Designing a nanobody against an archaeal FeoA-like protein

The target is an archaeal ferrous iron transporter FeoA-like domain-containing protein, possibly just one domain of it. However plausible they look, all structures and binding effects here are computed, not measured.

Target sequence: MNDMDEKAVPLSSLFPGEKAKIVALGHGRGRQRHFRTMGLMEGKIVEIIAVQPARGPIVLNVEGTQIAIGMGMARHILIRKL

Starting nanobody: EVQLVESGGGLVQPGGSLTLSCAASGFTVSSYDMAWYRQAPGKKRELVAGIYSSGSTTYMDSVKGRFTISRDNAKNSVYLQMNSLRAEDTAVYYCARKDVYYDTGGPTLHWGQGTLVTVSS

Structure prediction before any mutation:
């Protein structure tokens, strides 16, 4: 039980509309700076906003702010399910 | 071809119960993350409950304790048991399979056609 609650998993493991906490944003100064500029930070609650089939950017709601990121960036985001 | 066919919707009084069914074909239900979503008139479609391929479940806060998602692998089906229904549960309910795309996008959903649930006196 507790181990599953602490396990970091990719953002893509969420159902669209499921909320989770960001626990890692990958490595690399450029990537982390880009994430930070967009308002993505460890500890923030995130949800995937996807209601239609789409192969474009992932739209996230991060504590009320909607942002769009490409999958190349999104795959570096790790979350913990709430 | 992937198909999801929902059934079990109907008119029910507040406090009543309904069981929704989602019959899947073209894939094995236990190999995918499956969910129920709902859409009320004039509202966006929202996650109600999900069941991961592992068997773990998740629920939106307003339905916790009243709704139960389950699956029957032998019947290749997913269910939503809805108890203590309220007027605000009135919506079209959709079964969904979560698809994963590793190259270009995040998780997307394959939708069924929907089944209408009306909770009214």
């Amino acid at each position: 039980m507790n181990d599953m609650d602490e396990k970091a998993v990719p953002l893509s493991s969420l159902f669209p509309g499921e909320k989770a906490k960001i626990v890692a944003l990958g490595h690399g100064r450029g990537r982390q700076r880009h994430f930070r500029t967009m308002g993505l930070m460890e500890g923030k609650i995130v949800e995937i906003i996807a209601v239609q089939p789409a192969r474009g950017p992932i739209v996230l709601n991060v504590e009320g702010t909607q942002i769009a990121i490409g999958m190349g960036m999104a795959r570096h985001i790790l979350i913990r399910k709430l | 071809e992937v198909q999801l066919v929902e059934s079990g919707g109907g008119l029910v009084q507040p406090g009543g119960s309904l069981t929704l069914s989602c019959a899947a074909s073209g894939f094995t239900v236990s190999s995918y993350d499956m969910a129920w979503y709902r859409q009320a008139p004039g509202k966006k479609r929202e996650l109600v409950a999900g069941i991961y391929s592992s068997g773990s479940t998740t629920y939106m806060d307003s339905v916790k304790g009243r709704f139960t998602i389950s699956r029957d692998n032998a019947k290749n089906s997913v269910y939503l048991q809805m108890n203590s229904l309220r007027a605000e549960d009135t919506a079209v309910y959709y079964c969904a399979r979560k698809d994963v795309y590793y190259d270009t996008g995040g998780p997307t959903l394959h939708w069924g056609q929907g089944t209408l649930v009306t909770v009214s006196s």

Residues are numbered sequentially along each chain, not by an antibody scheme. The starting design gathers around a target loop bearing Phe15, which meets binder Asp33 and Ala35 in CDR1, Tyr52 and Thr58 in CDR2, Lys98 in CDR3 and framework Leu47. Binder Tyr52 hydrogen-bonds to target Glu18, while binder Tyr37 and Lys98 bond to the target backbone at Pro16 and Ser13, respectively. Further along CDR3, Pro107 rests against target Ser12 and Ile48, Thr108 against target Pro53, and Leu109 against target Pro16. Each variant is made from, and compared with, the best design so far, called the working design.

1. With isoleucine in place of Asp33 and tryptophan in place of Gly105, the modelled interaction gets much weaker. Asp33 originally borders target Phe15, and Gly105 in CDR3 grazes target Arg55, Gly56, Ile58 and Met71. The variant cannot be placed reliably, so its contacts are unknown. A bulky indole may crowd the loop, or position 33 may need its polar group. Neither change is kept.

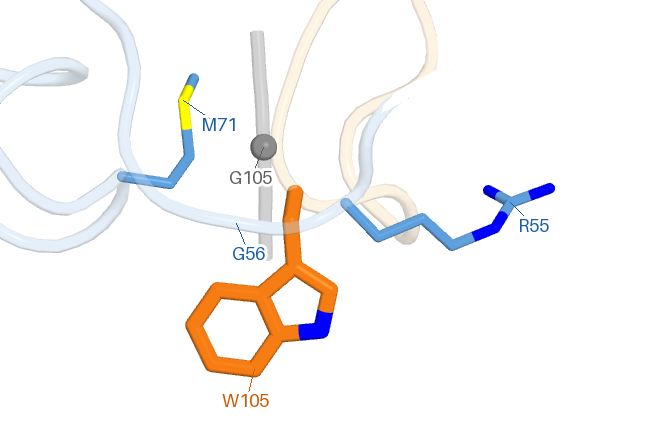
Tryptophan in place of Gly105, overlaid on the earlier pose near target Arg55, Gly56 and Met71, with the old residue gray, the new orange and the target's blue. In every panel, a dashed line is a polar contact in that particular model; some don't hold up in repeat predictions, and the text doesn't count them.

2. Methionine in place of Gly50, with tyrosine in place of Thr108, is predicted to weaken binding greatly. Gly50 in CDR2 lies at the edge of target Phe15, and Thr108 meets target Pro53. Both replacements need more room, which may be why no dependable arrangement emerges. The working design stands.

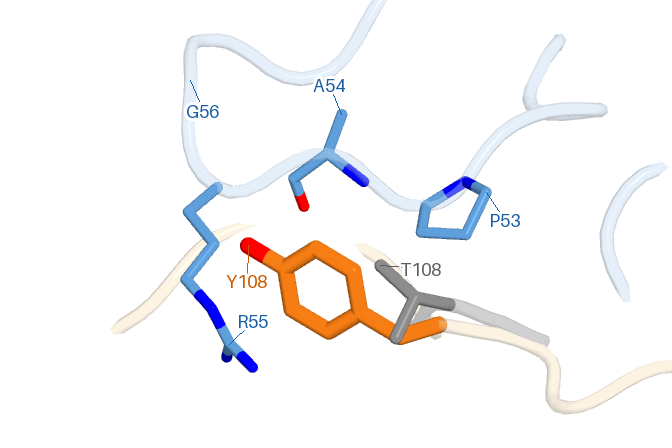
Tyrosine in place of Thr108, overlaid on the earlier pose beside target Pro53, Ala54, Arg55 and Gly56.

3. Asparagine in place of Asp103 and isoleucine in place of Leu109 are expected to reduce affinity sharply. In the working design, Asp103 in CDR3 has no lasting partner, while Leu109 covers target Pro16. The variant's position is uncertain and it is dropped. Even conservative changes remove a charge or move a branch point, and either could matter here.

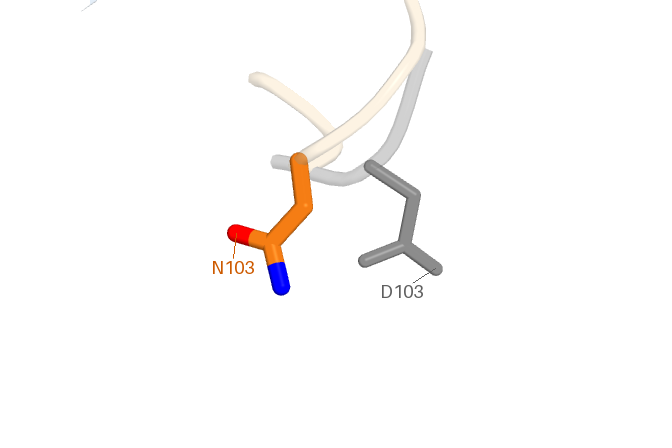
Asparagine in place of Asp103, with no target residue near enough to draw.

4. Valine in place of Tyr52 and arginine in place of Leu109 make predicted affinity fall steeply. Tyr52 lies against target Phe15 and Lys81 and bonds to Glu18, a combination that valine's short, nonpolar side chain cannot supply. Arginine would also bring charge to the hydrophobic contact with target Pro16. With no trustworthy pose, these explanations remain inferences, and the pair is discarded.

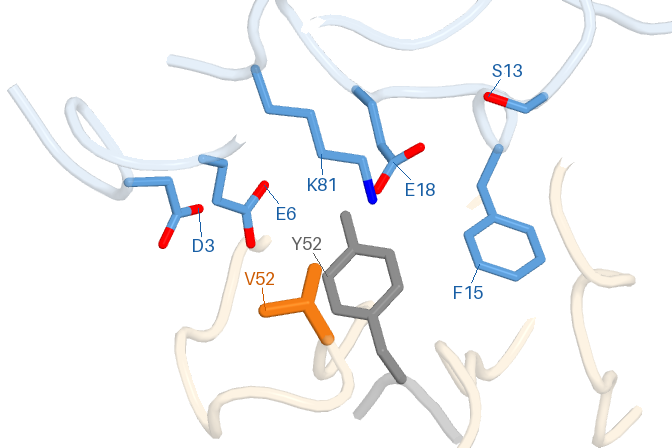
Valine in place of Tyr52, with target residues including Phe15, Glu18 and Lys81.

5. Glutamate in place of Ile51, histidine in place of Tyr52 and tyrosine in place of Leu109 are together predicted to be strongly deleterious. Ile51 only brushes target Phe15, but this position usually faces a nanobody's core, where charge is costly. The other changes alter the partners of target Glu18 and Pro16. No clear binding geometry is available to separate the effects, and none of the changes is retained.

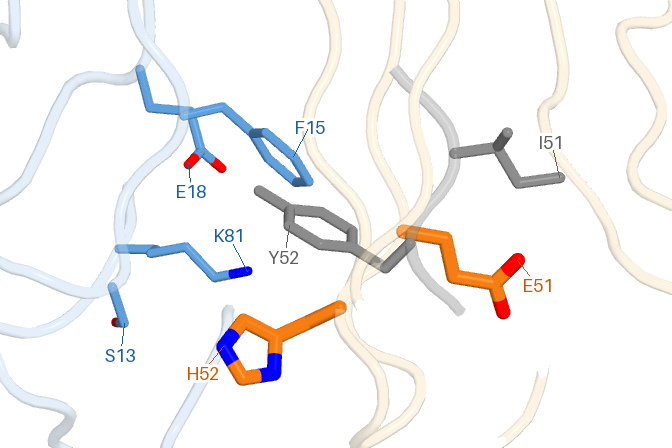
Histidine in place of Tyr52 and glutamate in place of Ile51, with target Ser13, Phe15, Glu18 and Lys81.

6. With asparagine in place of Pro107 and isoleucine in place of Leu109, predicted affinity falls a long way. Proline stiffens CDR3 and offers a nonpolar surface to target Ser12 and Ile48. A flexible, polar asparagine may sacrifice both benefits, although the altered fit at target Pro16 could also be responsible. The new contacts cannot be established, and the working design stays.

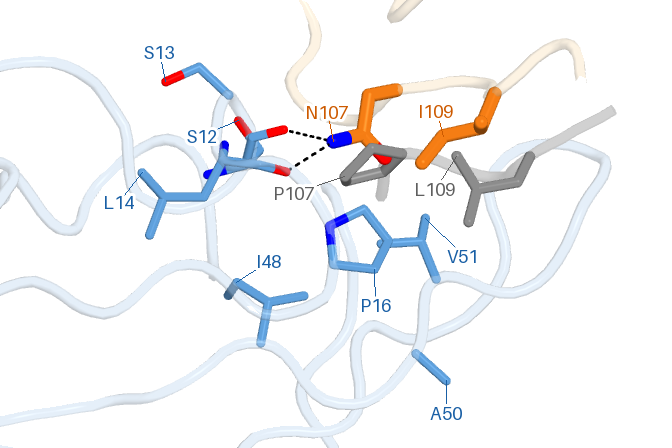
Asparagine in place of Pro107 and isoleucine in place of Leu109, near target Ser12, Pro16, Ile48 and Val51.

7. Aspartate in place of Gly50 and histidine in place of Tyr52 make the modelled interaction far weaker. Both positions adjoin target Phe15. Aspartate would put a charge beside that ring, and histidine may not reach target Glu18 as tyrosine does. The variant has no convincing placement and is set aside.

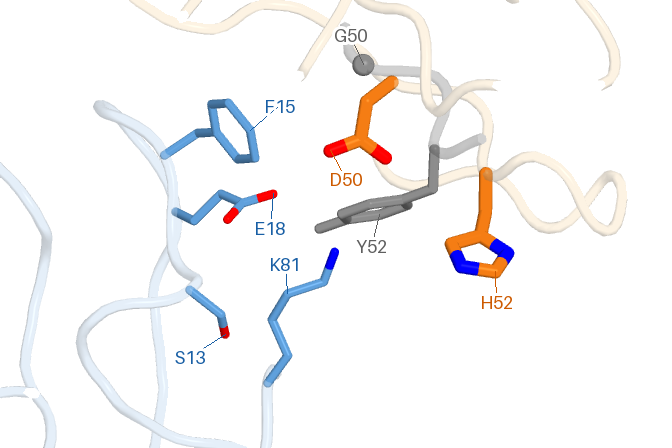
Histidine in place of Tyr52 and aspartate in place of Gly50, with target Ser13, Phe15, Glu18 and Lys81.

8. Glutamate in place of Thr104, with arginine in place of Gly105, is predicted to be roughly neutral. Position 104 trades faint contacts with target Arg55 and Gly56 for an equally faint one with Met71. Binder Arg105 lies against target Arg55, which glycine only skims, but their like charges may offset the added contact. The starting nanobody remains the working design.

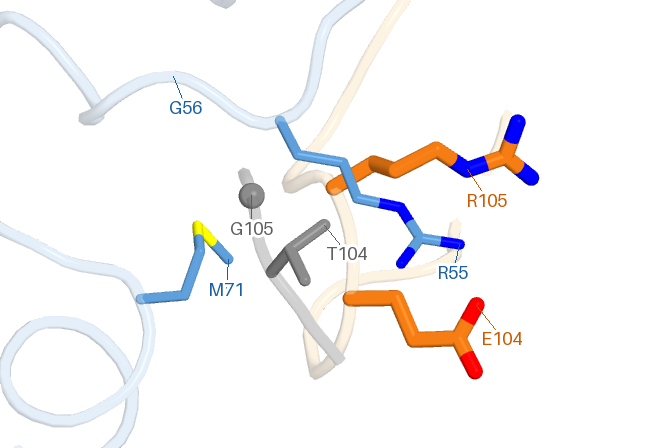
Arginine in place of Gly105 and glutamate in place of Thr104, near target Arg55, Gly56 and Met71.

9. Threonine in place of Ser53 and glycine in place of Thr104 are expected to enhance affinity. Position 53 in CDR2 has no persistent target contact before or after, and position 104 merely shifts from grazing target Arg55 and Gly56 to grazing Arg75. These contacts do not explain the gain, though glycine might let CDR3 settle more easily. Both changes enter the working design.

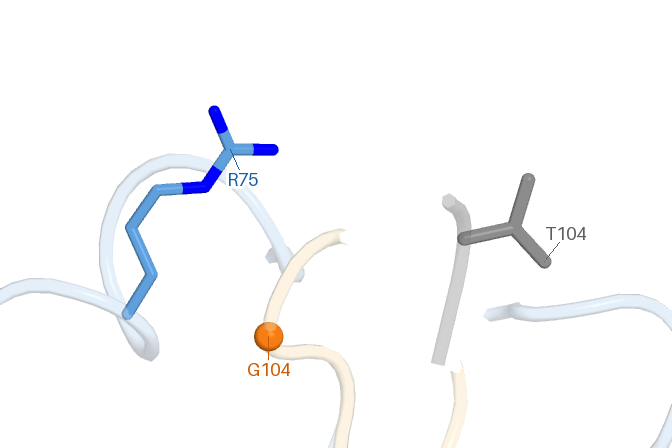
Glycine in place of Thr104 near target Arg75, with the old binder overlaid on the new pose.

10. Glycine in place of Tyr52 and aspartate in place of Gly104 are predicted to weaken binding severely. Tyr52 now hydrogen-bonds to both target Glu18 and Lys81 while flanking Phe15, whereas Gly104 scarcely reaches target Arg75. Removing the aromatic side chain seems the likelier cause, but the variant cannot be positioned with confidence. Neither change is carried forward.

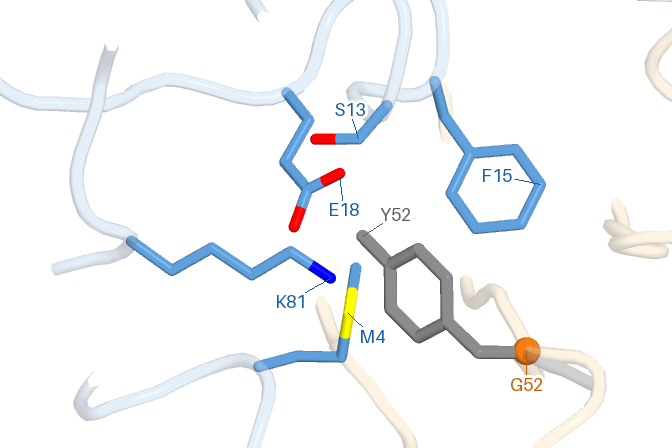
Glycine in place of Tyr52, overlaid on the earlier pose near target Phe15, Glu18 and Lys81.

11. With phenylalanine in place of Tyr101, aspartate in place of Gly104 and isoleucine in place of Pro107, predicted affinity rises. Asp104 gains hydrogen bonds to the target backbone at Met71 and Gly72. Ile107 keeps proline's contacts with target Ser12 and Pro16 and exchanges Ile48 for Ile58, while Phe101 touches target Arg55 more lightly than tyrosine does. The new bonds and aliphatic contact plausibly help, though no change is tested alone. All three join the working design, and the tolerance of Asp104 here further implicates the loss of Tyr52 in variant 10.

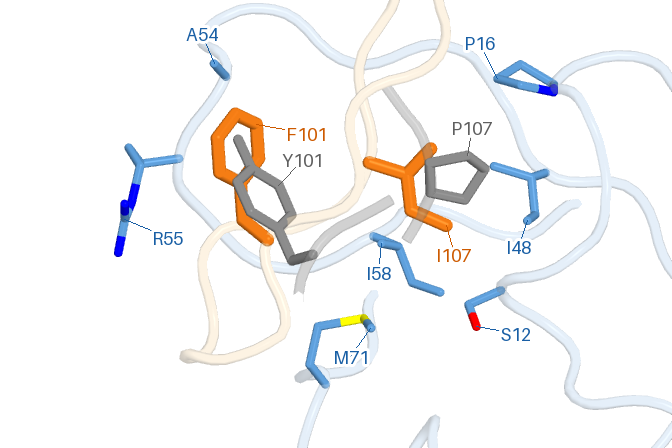
Isoleucine in place of Pro107 and phenylalanine in place of Tyr101, near target Ser12, Pro16, Ile48, Arg55 and Ile58.

12. Alanine in place of Gly105 and tryptophan in place of Leu109 are expected to reduce affinity greatly. Gly105 now shares a backbone hydrogen bond with target Gly56, and even a methyl group might disturb that geometry. Tryptophan may equally be too large for leucine's place against target Pro16. No reliable structure distinguishes these possibilities, and both changes are dropped.

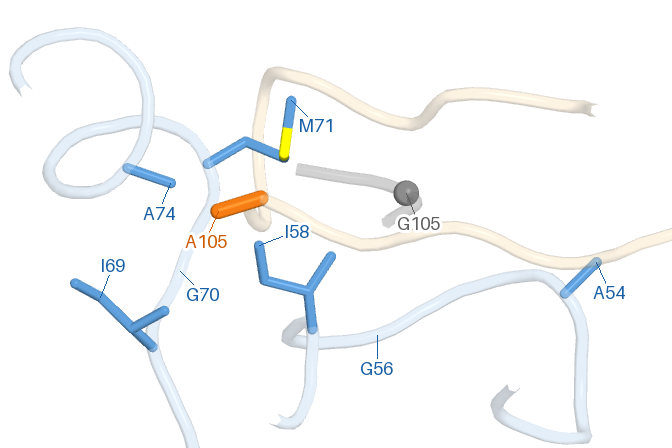
Alanine in place of Gly105, overlaid on the earlier pose near target Gly56, Ile58, Gly70 and Met71.

13. Tryptophan in place of Tyr102, with tyrosine in place of Thr108, is predicted to be highly deleterious. Trp102 keeps the contact with target Met71, adds Ser12 and Arg75, and hydrogen-bonds through its backbone to Arg75. Binder Asp104 also gains contact with target Arg55. Tyr108, however, gives up threonine's contact with target Ala54 and only brushes Gln52. Its presence in variant 2 as well suggests a poor fit, without proving it. Added contacts need not improve a prediction, and the working design is unchanged.

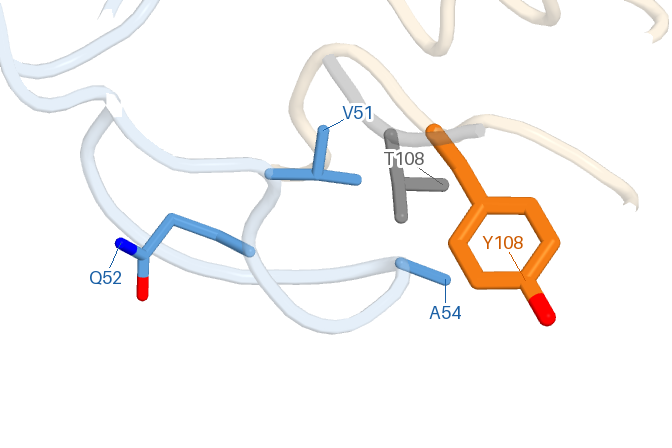
Tyrosine in place of Thr108, with target Val51, Gln52 and Ala54.

14. With leucine in place of Val100 and arginine in place of Gly105, the modelled interaction gets weaker. Leu100 in CDR3 meets target Ser12 more fully than valine does. Arg105 lies against target Arg55 but loses the backbone bond to Gly56, which binder Asp104 takes up. This apparent loop rearrangement may explain the contrast with variant 8, where position 105 has no such bond to lose, although Leu100 could contribute. The pair is not kept.

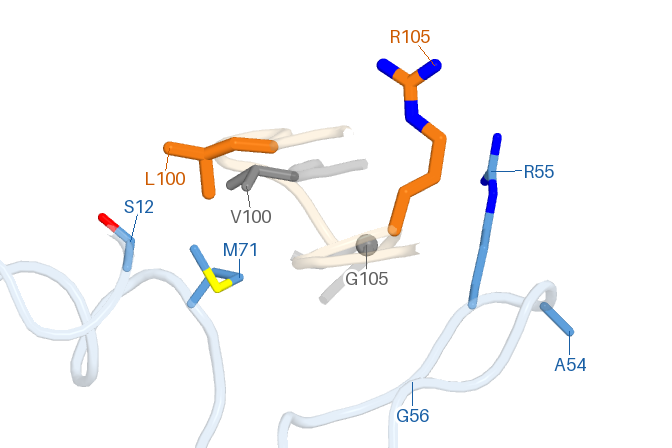
Arginine in place of Gly105 and leucine in place of Val100, near target Ser12, Arg55, Gly56 and Met71.

15. Leucine in place of Tyr102 and methionine in place of Gly106 are predicted to strengthen binding. Where Gly106 offers a backbone bond to target Gly56, Met106 spreads across target Arg55, Gly56, Pro57, Ile58, Gly70 and Met71. Its flexible, nonpolar side chain seems well suited to this largely uncharged patch. That probably outweighs the losses, since Leu102 has no stable contact to replace tyrosine's with target Met71, and binder Ile107 leaves target Ile58. Both changes are adopted.

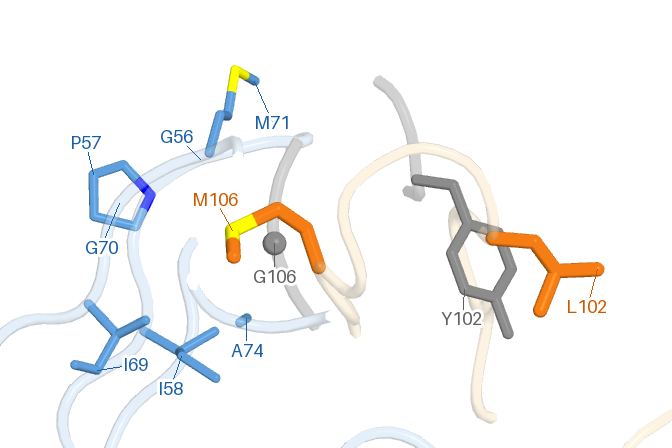
Methionine in place of Gly106 and leucine in place of Tyr102, with target Gly56, Pro57, Ile58, Gly70 and Met71.

16. Isoleucine in place of Asp33 and phenylalanine in place of Ile107 make predicted affinity fall sharply. Ile107 nestles among target Ser12, Pro16, Ile48 and Val51, where a rigid ring may not fit. Yet the change at position 33, beside target Phe15, also appears in variant 1 and could be responsible. The binding geometry is unresolved, and the variant is discarded.

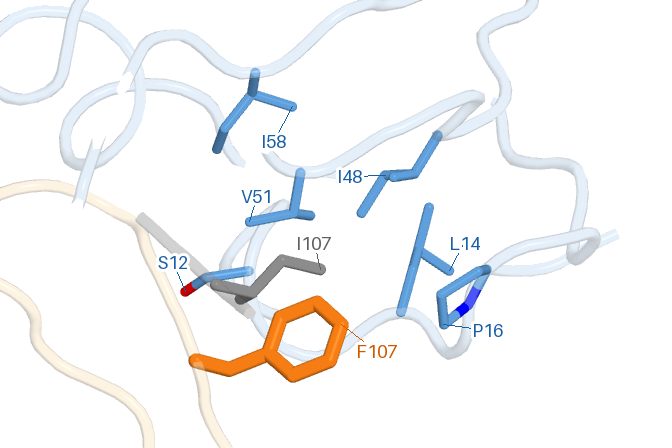
Phenylalanine in place of Ile107, near target Ser12, Pro16, Ile48 and Val51.

The best design overall is variant 15: EVQLVESGGGLVQPGGSLTLSCAASGFTVSSYDMAWYRQAPGKKRELVAGIYTSGSTTYMDSVKGRFTISRDNAKNSVYLQMNSLRAEDTAVYYCARKDVFLDDGMITLHWGQGTLVTVSS

It carries Thr53, Phe101, Leu102, Asp104, Met106 and Ile107. Its modelled interaction is much stronger than the starting design's, and its interface is predicted with moderate confidence.

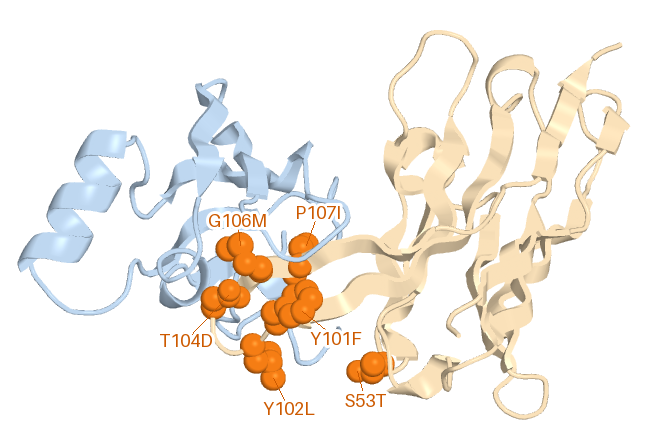
The whole final complex, with the target pale blue, the binder pale orange and side chains that differ from the start as orange spheres.

The predictions favor a binder that surrounds target Phe15. Binder Asp33, Ala35, Leu47 and Thr58 line that site, Tyr52 supplies a ring and hydrogen bonds to target Glu18 and Lys81, and Tyr37 and Lys98 donate hydrogen bonds to the nearby target backbone.

In CDR3, they favor nonpolar, nonaromatic side chains: methionine at 106 against target Pro57, Ile58 and Met71, with isoleucine at 107 and leucine at 109 around target Pro16 and Val51. They also favor glycine at 105, a compact threonine at 108, and aspartates at 103 and 104, which form salt bridges with target Arg55 in the final model.

The predictions argue against replacing binder Asp33, Tyr52 or Leu109, enlarging Gly50, or putting aromatic bulk at 105, 107 or 108. Because every variant combines changes, these cautions describe patterns rather than the isolated effect of any one residue.